The target is excisionase from Enterobacterales.

Target sequence: MINLDCIPISAYCQYTGESVEAINKRLQRQFWIEGVHVLKVNGAKERWIDLVEVSKWARRNKMNLSSLGG

Starting nanobody, numbered sequentially along the chain: EVQLVESGGGLVQAGGSLRLFCAASGFTDRIPLMAWLRQAPGKRREWVAMIVPSGTTYYADSVKDRFTISRDNAKNTVSLQMNSLKPEDTAIYFCAALSSRSYPSPRFKIHWGQGTQVTVSS

Modelled complex:
């Protein structure tokens, strides 16, 4: 179902309070993966965020925070 | 429990205007991102417009400059003003809300209305 599972990166940032720079750092550090969490959509002028994948990533990392250590 | 109820759909001639309303209830602390989507017969559901909590709006290219999404936070309603309607705008229009919990991690949930039919005749 193509629906509200993906939103423009600027909308995501306004909604969550996160910066685009923070997202770029996650991509650089490969915590988020281009083509998975951040998408470039044909005909779109900005990148989009896949909210389903972000939610999966967030749950996985919160459950594993102590195992990630310092 | 979150509930979204659409209204304002109907039959309208091409070139006409229609205003859809969505009444939202059951949201607790956070003003959600609200959106309108539509599904035409035999086609996939597509997003039409969205409005983030700050008031910034986004539109699909196919409706830009013809449709306007707006929100009344005091009444928890969102509306879609549709002008210069075309037969290809014929669809079931759905109101949707994206809620988020930021603790301990971001969790997003999409809430859907039941839809309202818009039919544009030539």
């Amino acid at each position: 179902m193509i629906n509200l599972d993906c939103i423009p990166i600027s909308a995501y940032c306004q909604y969550t309070g996160e910066s685009v720079e923070a997202i770029n750092k996650r991509l650089q550090r490969q915590f988020w993966i281009e083509g998975v969490h951040v998408l470039k959509v044909n005909g779109a002028k900005e990148r989009w965020i896949d909210l389903v994948e972000v939610s999966k990533w967030a749950r996985r990392n919160k459950m594993n925070l102590s195992s990630l250590g310092g | 429990e979150v509930q979204l109820v659409e209204s304002g759909g109907g039959l309208v001639q091409a070139g006409g205007s229609l205003r859809l309303f969505c009444a939202a209830s059951g949201f607790t602390d956070r003003i959600p991102l609200m959106a309108w989507l539509r599904q035409a017969p035999g086609k996939r559901r597509e997003w039409v417009a969205m409005i983030v909590p700050s008031g910034t709006t986004y539109y699909a290219d196919s409706v830009k400059d013809r449709f306007t999404i707006s929100r009344d936070n005091a009444k928890n309603t969102v509306s879609l003003q549709m002008n210069s309607l075309k037969p290809e705008d014929t669809a079931i229009y759905f109101c949707a809300a994206l809620s988020s919990r930021s603790y301990p991690s971001p969790r997003f949930k999409i809430h859907w209305g039941q839809g309202t039919q818009v039919t544009v005749s030539s």

All structures and outcomes here come from computed models of the interface, not from measurements.

## Variant 1: S99W

Ser99, in the binder's CDR3, only grazes the target's Tyr15. What does S99W do?

Result: The modelled interaction gets weaker, so the starting design remains the reference, the best design so far. The variant has no reliable predicted placement on the target. Tryptophan may be too bulky for this part of the loop.

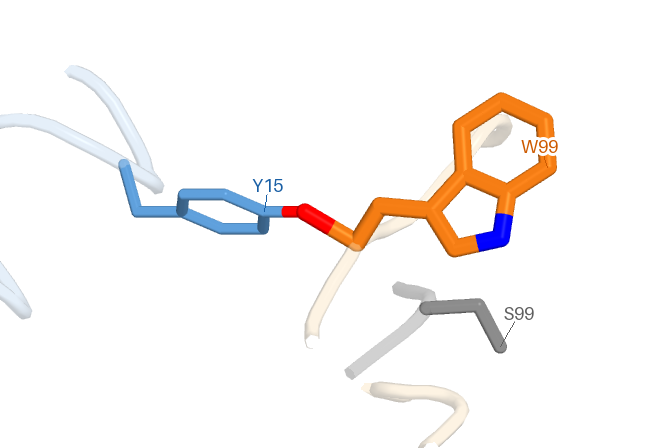
S99W beside target Tyr15, with the old side chain in gray, the new one in orange and the target's residues in blue. Each close-up shows one of several predicted models, with close polar atoms joined by dashes; a bond that most other predictions lack is treated as absent in the text.

## Variant 2: L33V/L98Y

Leu33 in CDR1 rests against target Tyr15, while Leu98 in CDR3 touches target Tyr15 and Leu51 and makes a backbone hydrogen bond to Tyr15. How does L33V/L98Y fare?

Result: The pair weakens the modelled interaction and is dropped. With no dependable pose, a loss of reach at 33 cannot be told apart from crowding at 98.

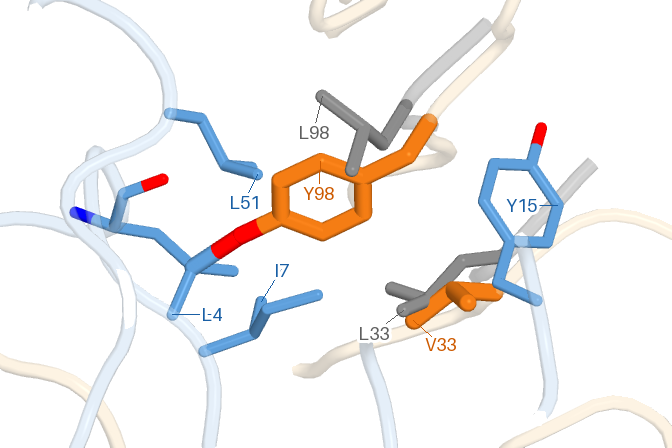
L33V/L98Y among target Leu4, Ile7, Tyr15 and Leu51.

## Variant 3: P32I/Y58L

Pro32 in CDR1 hardly reaches target Tyr15. Tyr58 in CDR2 lies against target Pro8 and Ala11 and hydrogen-bonds to Ser10. What follows from P32I/Y58L?

Result: The modelled interaction is weaker, and the reference stands. The new contacts are uncertain. Leucine lacks tyrosine's ring and hydroxyl, which could matter at 58, but this variant does not separate the swaps.

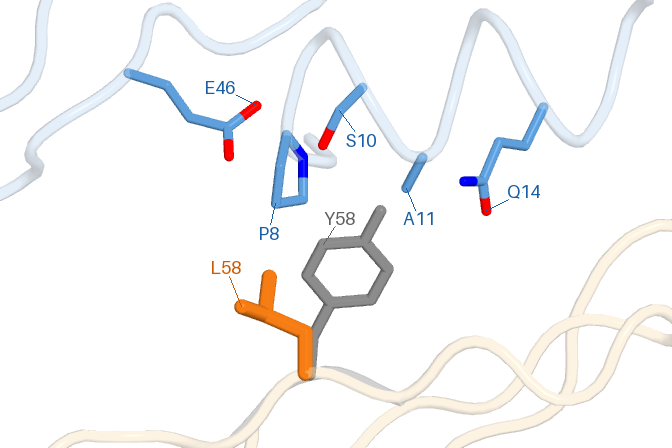
Y58L laid onto the reference pose, near target Pro8, Ser10 and Ala11.

## Variant 4: Y58I/A96L

What if Y58I/A96L replaces both the binder's Tyr58, which meets target Pro8, Ser10 and Ala11, and CDR3's Ala96, which brushes target Leu4?

Result: This gives a weaker modelled interaction, and neither swap is kept. No convincing complex emerges. Isoleucine cannot offer a side-chain hydrogen bond to target Ser10, and leucine may need more room than position 96 has.

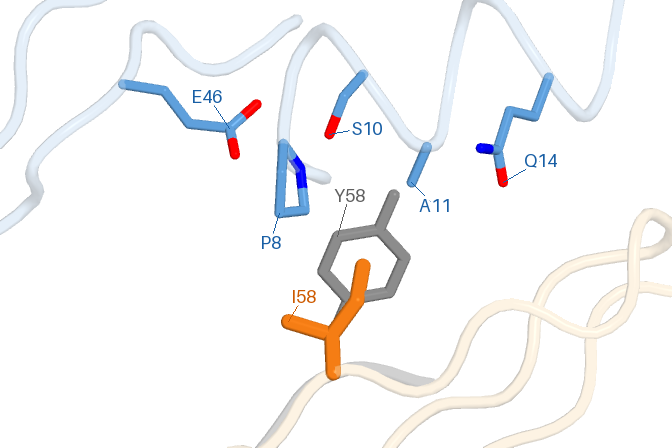
Y58I overlaid on the reference pose, with target Pro8, Ser10 and Ala11.

## Variant 5: M50Y/F108Y

Met50 in CDR2 contacts target Ile7 and Pro8, and Phe108 in CDR3 nestles among the target's helical residues Tyr12, Tyr15, Thr16 and Leu51. What is the effect of M50Y/F108Y?

Result: The modelled interaction weakens, leaving the reference unchanged. The binder cannot be placed with confidence. Each tyrosine brings bulk and a polar hydroxyl to a largely nonpolar contact, and either could be responsible.

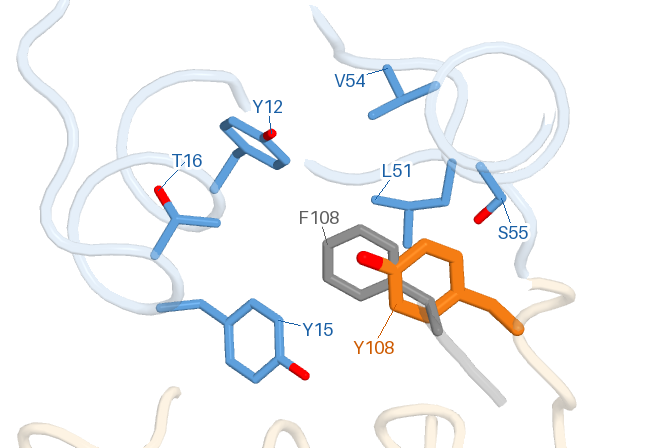
F108Y with target Tyr12, Tyr15, Thr16 and Leu51.

## Variant 6: M50L/P106R

The binder's Met50 sits against target Ile7 and Pro8, and Pro106 in CDR3 against target Ala58. How does M50L/P106R compare?

Result: The modelled interaction is about the same, so the reference is retained. Arg106 touches target Glu18 and Val54 and forms a salt bridge with Glu18, while binder Phe108 gains a backbone hydrogen bond to target Ser55. However, Arg106 also approaches the target's positive Arg26, Leu50 only skims target Ile7, Pro8 and Ala11, and binder Leu37 loses target Asn3. These gains and losses plausibly cancel.

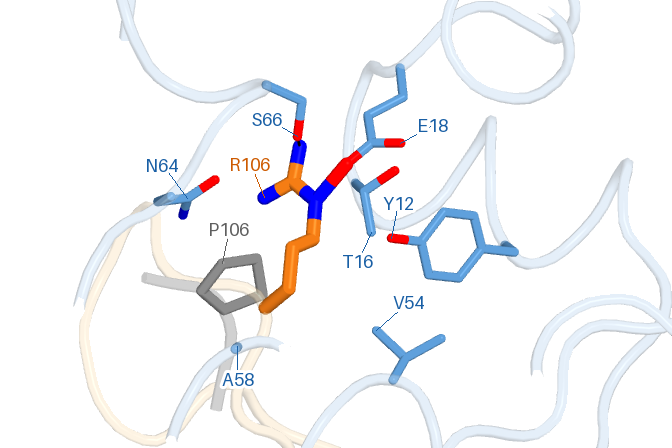
P106R near target Glu18, Val54 and Ala58.

## Variant 7: F108T

What happens when F108T alone replaces the binder ring that touches target Tyr12, Tyr15, Thr16 and Leu51?

Result: The modelled interaction gets weaker, and Phe108 stays. There is no trustworthy pose to inspect, but a small, polar threonine probably cannot cover the nonpolar surface that the ring does.

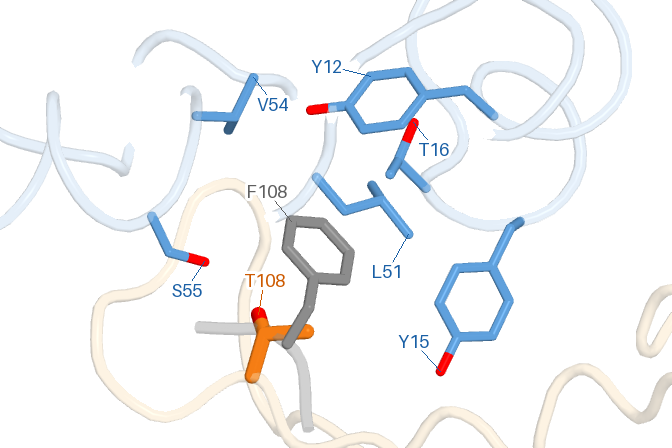
F108T among target Tyr12, Tyr15, Thr16 and Leu51.

## Variant 8: Y58S/L98I

The binder's Tyr58 meets target Pro8, Ser10 and Ala11, and its Leu98 meets target Tyr15 and Leu51. Where does Y58S/L98I lead?

Result: The reference holds, as the modelled interaction is weaker. The variant's placement is unresolved. Serine gives up the ring's packing surface and isoleucine branches closer to the backbone than leucine, so either might spoil the fit.

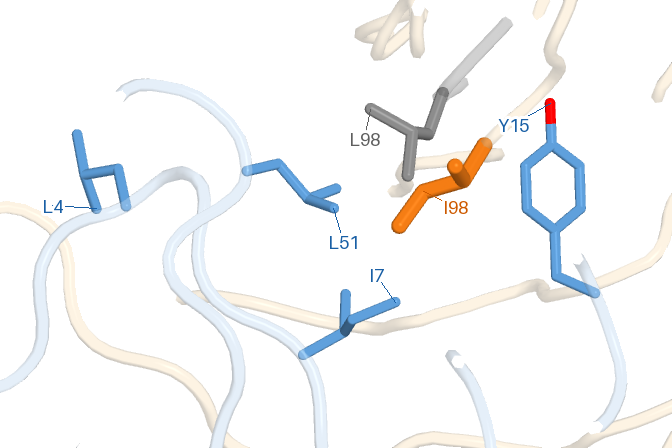
L98I with target Leu4, Ile7, Tyr15 and Leu51.

## Variant 9: Y58L

What does Y58L do by itself, where the binder's tyrosine covers target Pro8 and Ala11 and hydrogen-bonds to Ser10?

Result: This swap is enough to weaken the modelled interaction, and it is set aside. Although no firm pose is available, the site appears to prefer tyrosine's flat ring and hydroxyl, consistent with the earlier leucine, isoleucine and serine variants.

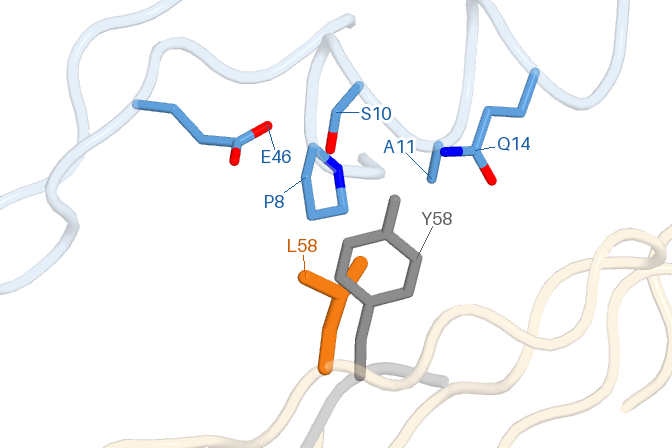
Y58L beside target Pro8, Ser10 and Ala11.

## Variant 10: M50F/F108N

Binder Met50 touches target Ile7 and Pro8, while binder Phe108 touches target Tyr12, Tyr15, Thr16 and Leu51. What comes of M50F/F108N?

Result: The modelled interaction becomes weaker, and both swaps are discarded. Their contacts cannot be read reliably. Polar asparagine may share threonine's drawback at 108, though Phe50 could also contribute.

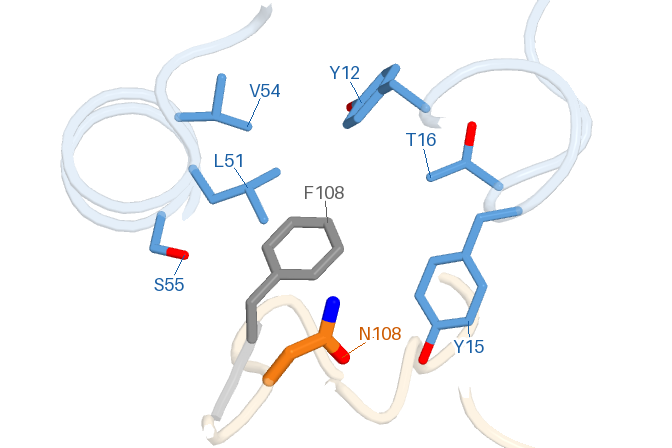
F108N superimposed on the reference pose, near target Tyr12, Tyr15, Thr16 and Leu51.

## Variant 11: P32A/R107K

Binder Pro32 grazes target Tyr15, and CDR3's Arg107 lies near the like charge of target Arg59. Does P32A/R107K make a difference?

Result: It makes the modelled interaction weaker, so the starting design is still the reference. Lysine keeps the positive charge, and without a credible pose the contacts do not explain the decline.

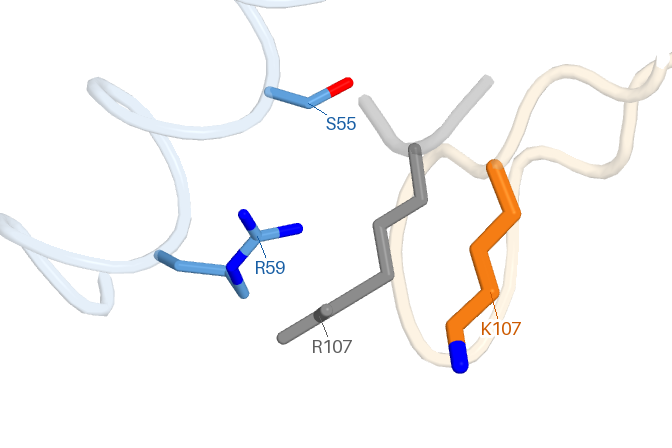
R107K with target Ser55 and Arg59.

## Variant 12: P32I/P106L

Binder Pro32 is at the fringe of target Tyr15, and binder Pro106 rests on target Ala58. What does P32I/P106L bring?

Result: The modelled interaction gets far stronger, and this variant becomes the reference. Ile32 presses against target Tyr15, while Leu106 reaches target Val54, Ala58 and Leu65 and makes a backbone hydrogen bond to Ser55. The binder's Arg30, Leu33 and Trp47 pick up target Tyr15, Leu4 and Met1 respectively, as its Pro53 and Leu98 lose Tyr15.

Larger nonpolar side chains probably fill these sites better, and replacing proline also frees the backbone. Neither swap can take the credit alone.

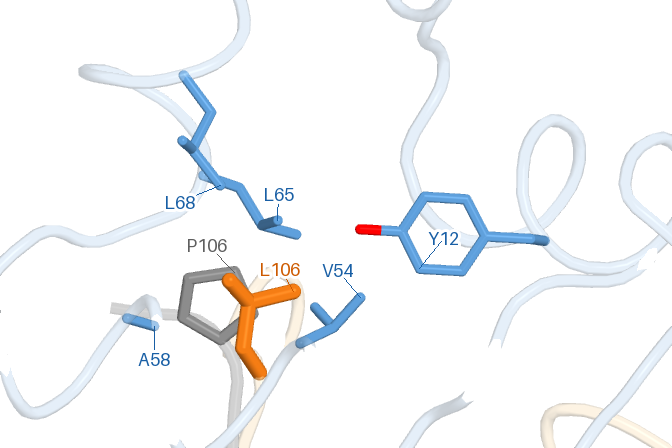
P106L among target Tyr12, Val54, Ala58 and Leu65.

## Variant 13: V52Y/F108Y

In the new reference, CDR2's Val52 touches target Ala11, and CDR3's Phe108 touches target Tyr15 and Leu51. How does V52Y/F108Y perform?

Result: The modelled interaction is far weaker, and neither tyrosine is carried forward. No reliable arrangement is predicted. Crowding at 52 or a poorly accommodated hydroxyl at 108 could be the cause.

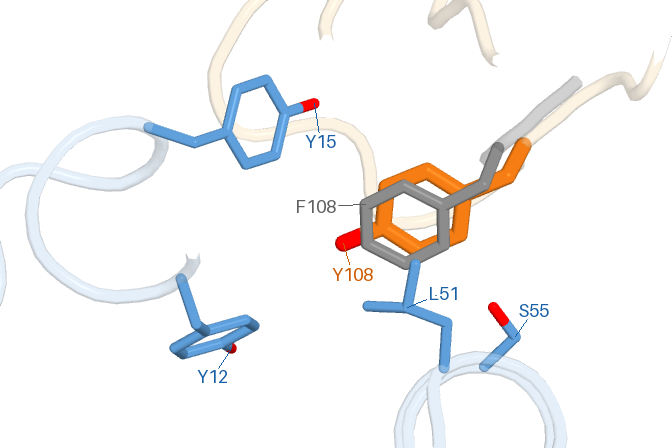
F108Y beside target Tyr12, Tyr15, Leu51 and Ser55.

## Variant 14: I110R

Ile110 in CDR3 leans on Leu4 in the target's N-terminal loop. What happens with I110R?

Result: A stronger modelled interaction makes this the reference. Arg110 still touches target Leu4, hydrogen-bonds to the backbone of Asn3 and Leu4, and forms a salt bridge with Asp5. Target Leu4 also gains the binder's Leu37 while losing its Leu33, Ala35 and Met50. Arginine likely suits this loop because its long stem preserves packing while its charged tip finds polar partners.

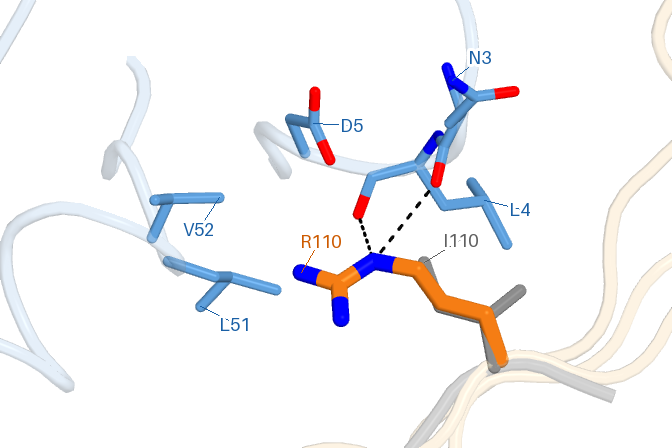
I110R with target Asn3, Leu4 and Asp5.

## Variant 15: R30F/Y103P

Arg30 in CDR1 lies against target Tyr15, and Tyr103 in CDR3 only brushes target Tyr15 and Thr16. What does R30F/Y103P change?

Result: The modelled interaction strengthens, and both swaps join the reference. Phe30 and Pro103 each contact target Tyr15, and binder Pro104 now meets target Thr16. Phenylalanine may be a better partner for the tyrosine ring, and proline may hold CDR3 in a suitable bend, but their separate effects are unknown.

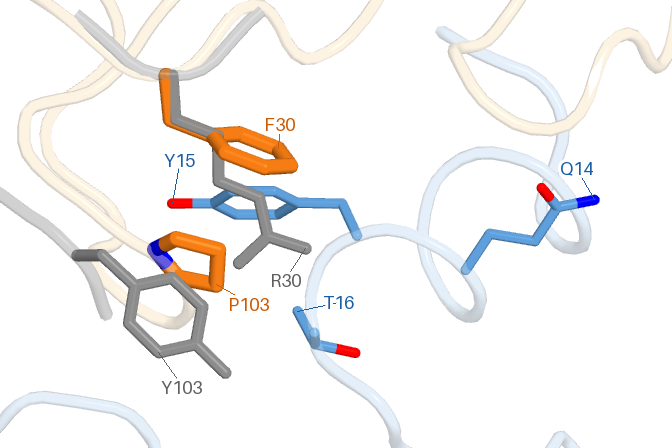
R30F/Y103P near target Gln14, Tyr15 and Thr16.

## Variant 16: S105P/L106F

CDR3's Ser105 makes a backbone hydrogen bond to target Tyr15. Neighboring Leu106 makes one to target Ser55 and touches Tyr12, Val54 and Ala58. How does S105P/L106F turn out?

Result: The modelled interaction gets far weaker, and the reference is kept. Pro105 loses the bond to target Tyr15 and merely grazes Arg59. Phe106 retains target Ser55 and Ala58 but gives up Tyr12 and Val54. Although binder Arg110 adds packing against target Asn3, binder Ser102 and Pro103 lose target Tyr15, and binder Pro104 loses target Thr16. Together, the swaps seem to displace this stretch of CDR3.

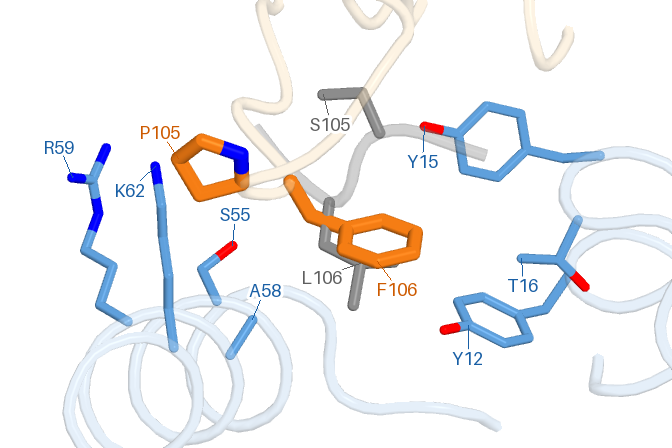
S105P/L106F with target Tyr12, Tyr15, Ser55, Ala58 and Arg59.

## What does this target want from a binder?

The best design is variant 15, which carries R30F/P32I/Y103P/P106L/I110R. Its interface is confidently predicted, and its modelled interaction is far stronger than that of the starting design.

Final sequence: EVQLVESGGGLVQAGGSLRLFCAASGFTDFIILMAWLRQAPGKRREWVAMIVPSGTTYYADSVKDRFTISRDNAKNTVSLQMNSLKPEDTAIYFCAALSSRSPPSLRFKRHWGQGTQVTVSS

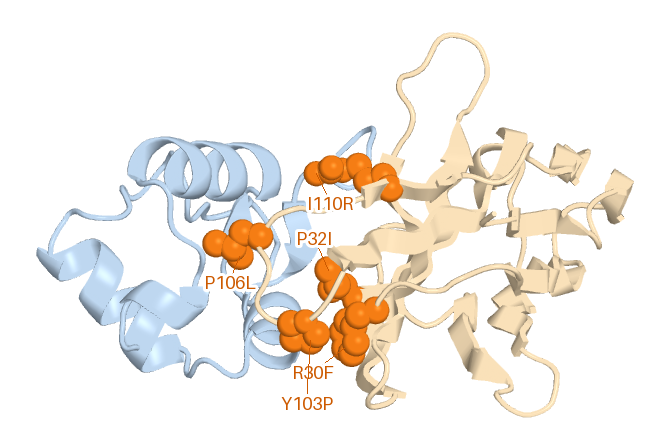
The whole final complex, with the target in pale blue, the binder in pale orange and the side chains that differ from the start as orange spheres.

The predictions favor nonpolar cover for the target's helices. The binder's Phe30, Ile32, Pro103 and Phe108 surround target Tyr15, its Leu98 touches target Ile7 and Leu51, and its Leu106 spans target Tyr12, Val54 and Ala58. Of these binder positions, only 108 is tested alone, so support for the others comes from paired swaps.

They also favor side chains that combine packing with polar bonds: tyrosine at binder position 58 for target Pro8, Ser10 and Ala11, and arginine at 110 for target Asn3, Leu4 and Asp5.

The models argue against tryptophan at 99, threonine at 108 and leucine at 58, each unfavorable by itself. Every pair that replaces the binder's Tyr58, Leu98 or Phe108 also weakens the modelled interaction, as does S105P/L106F, so the predictions favor keeping those residues and leaving CDR3 seated against target Tyr15 and Thr16.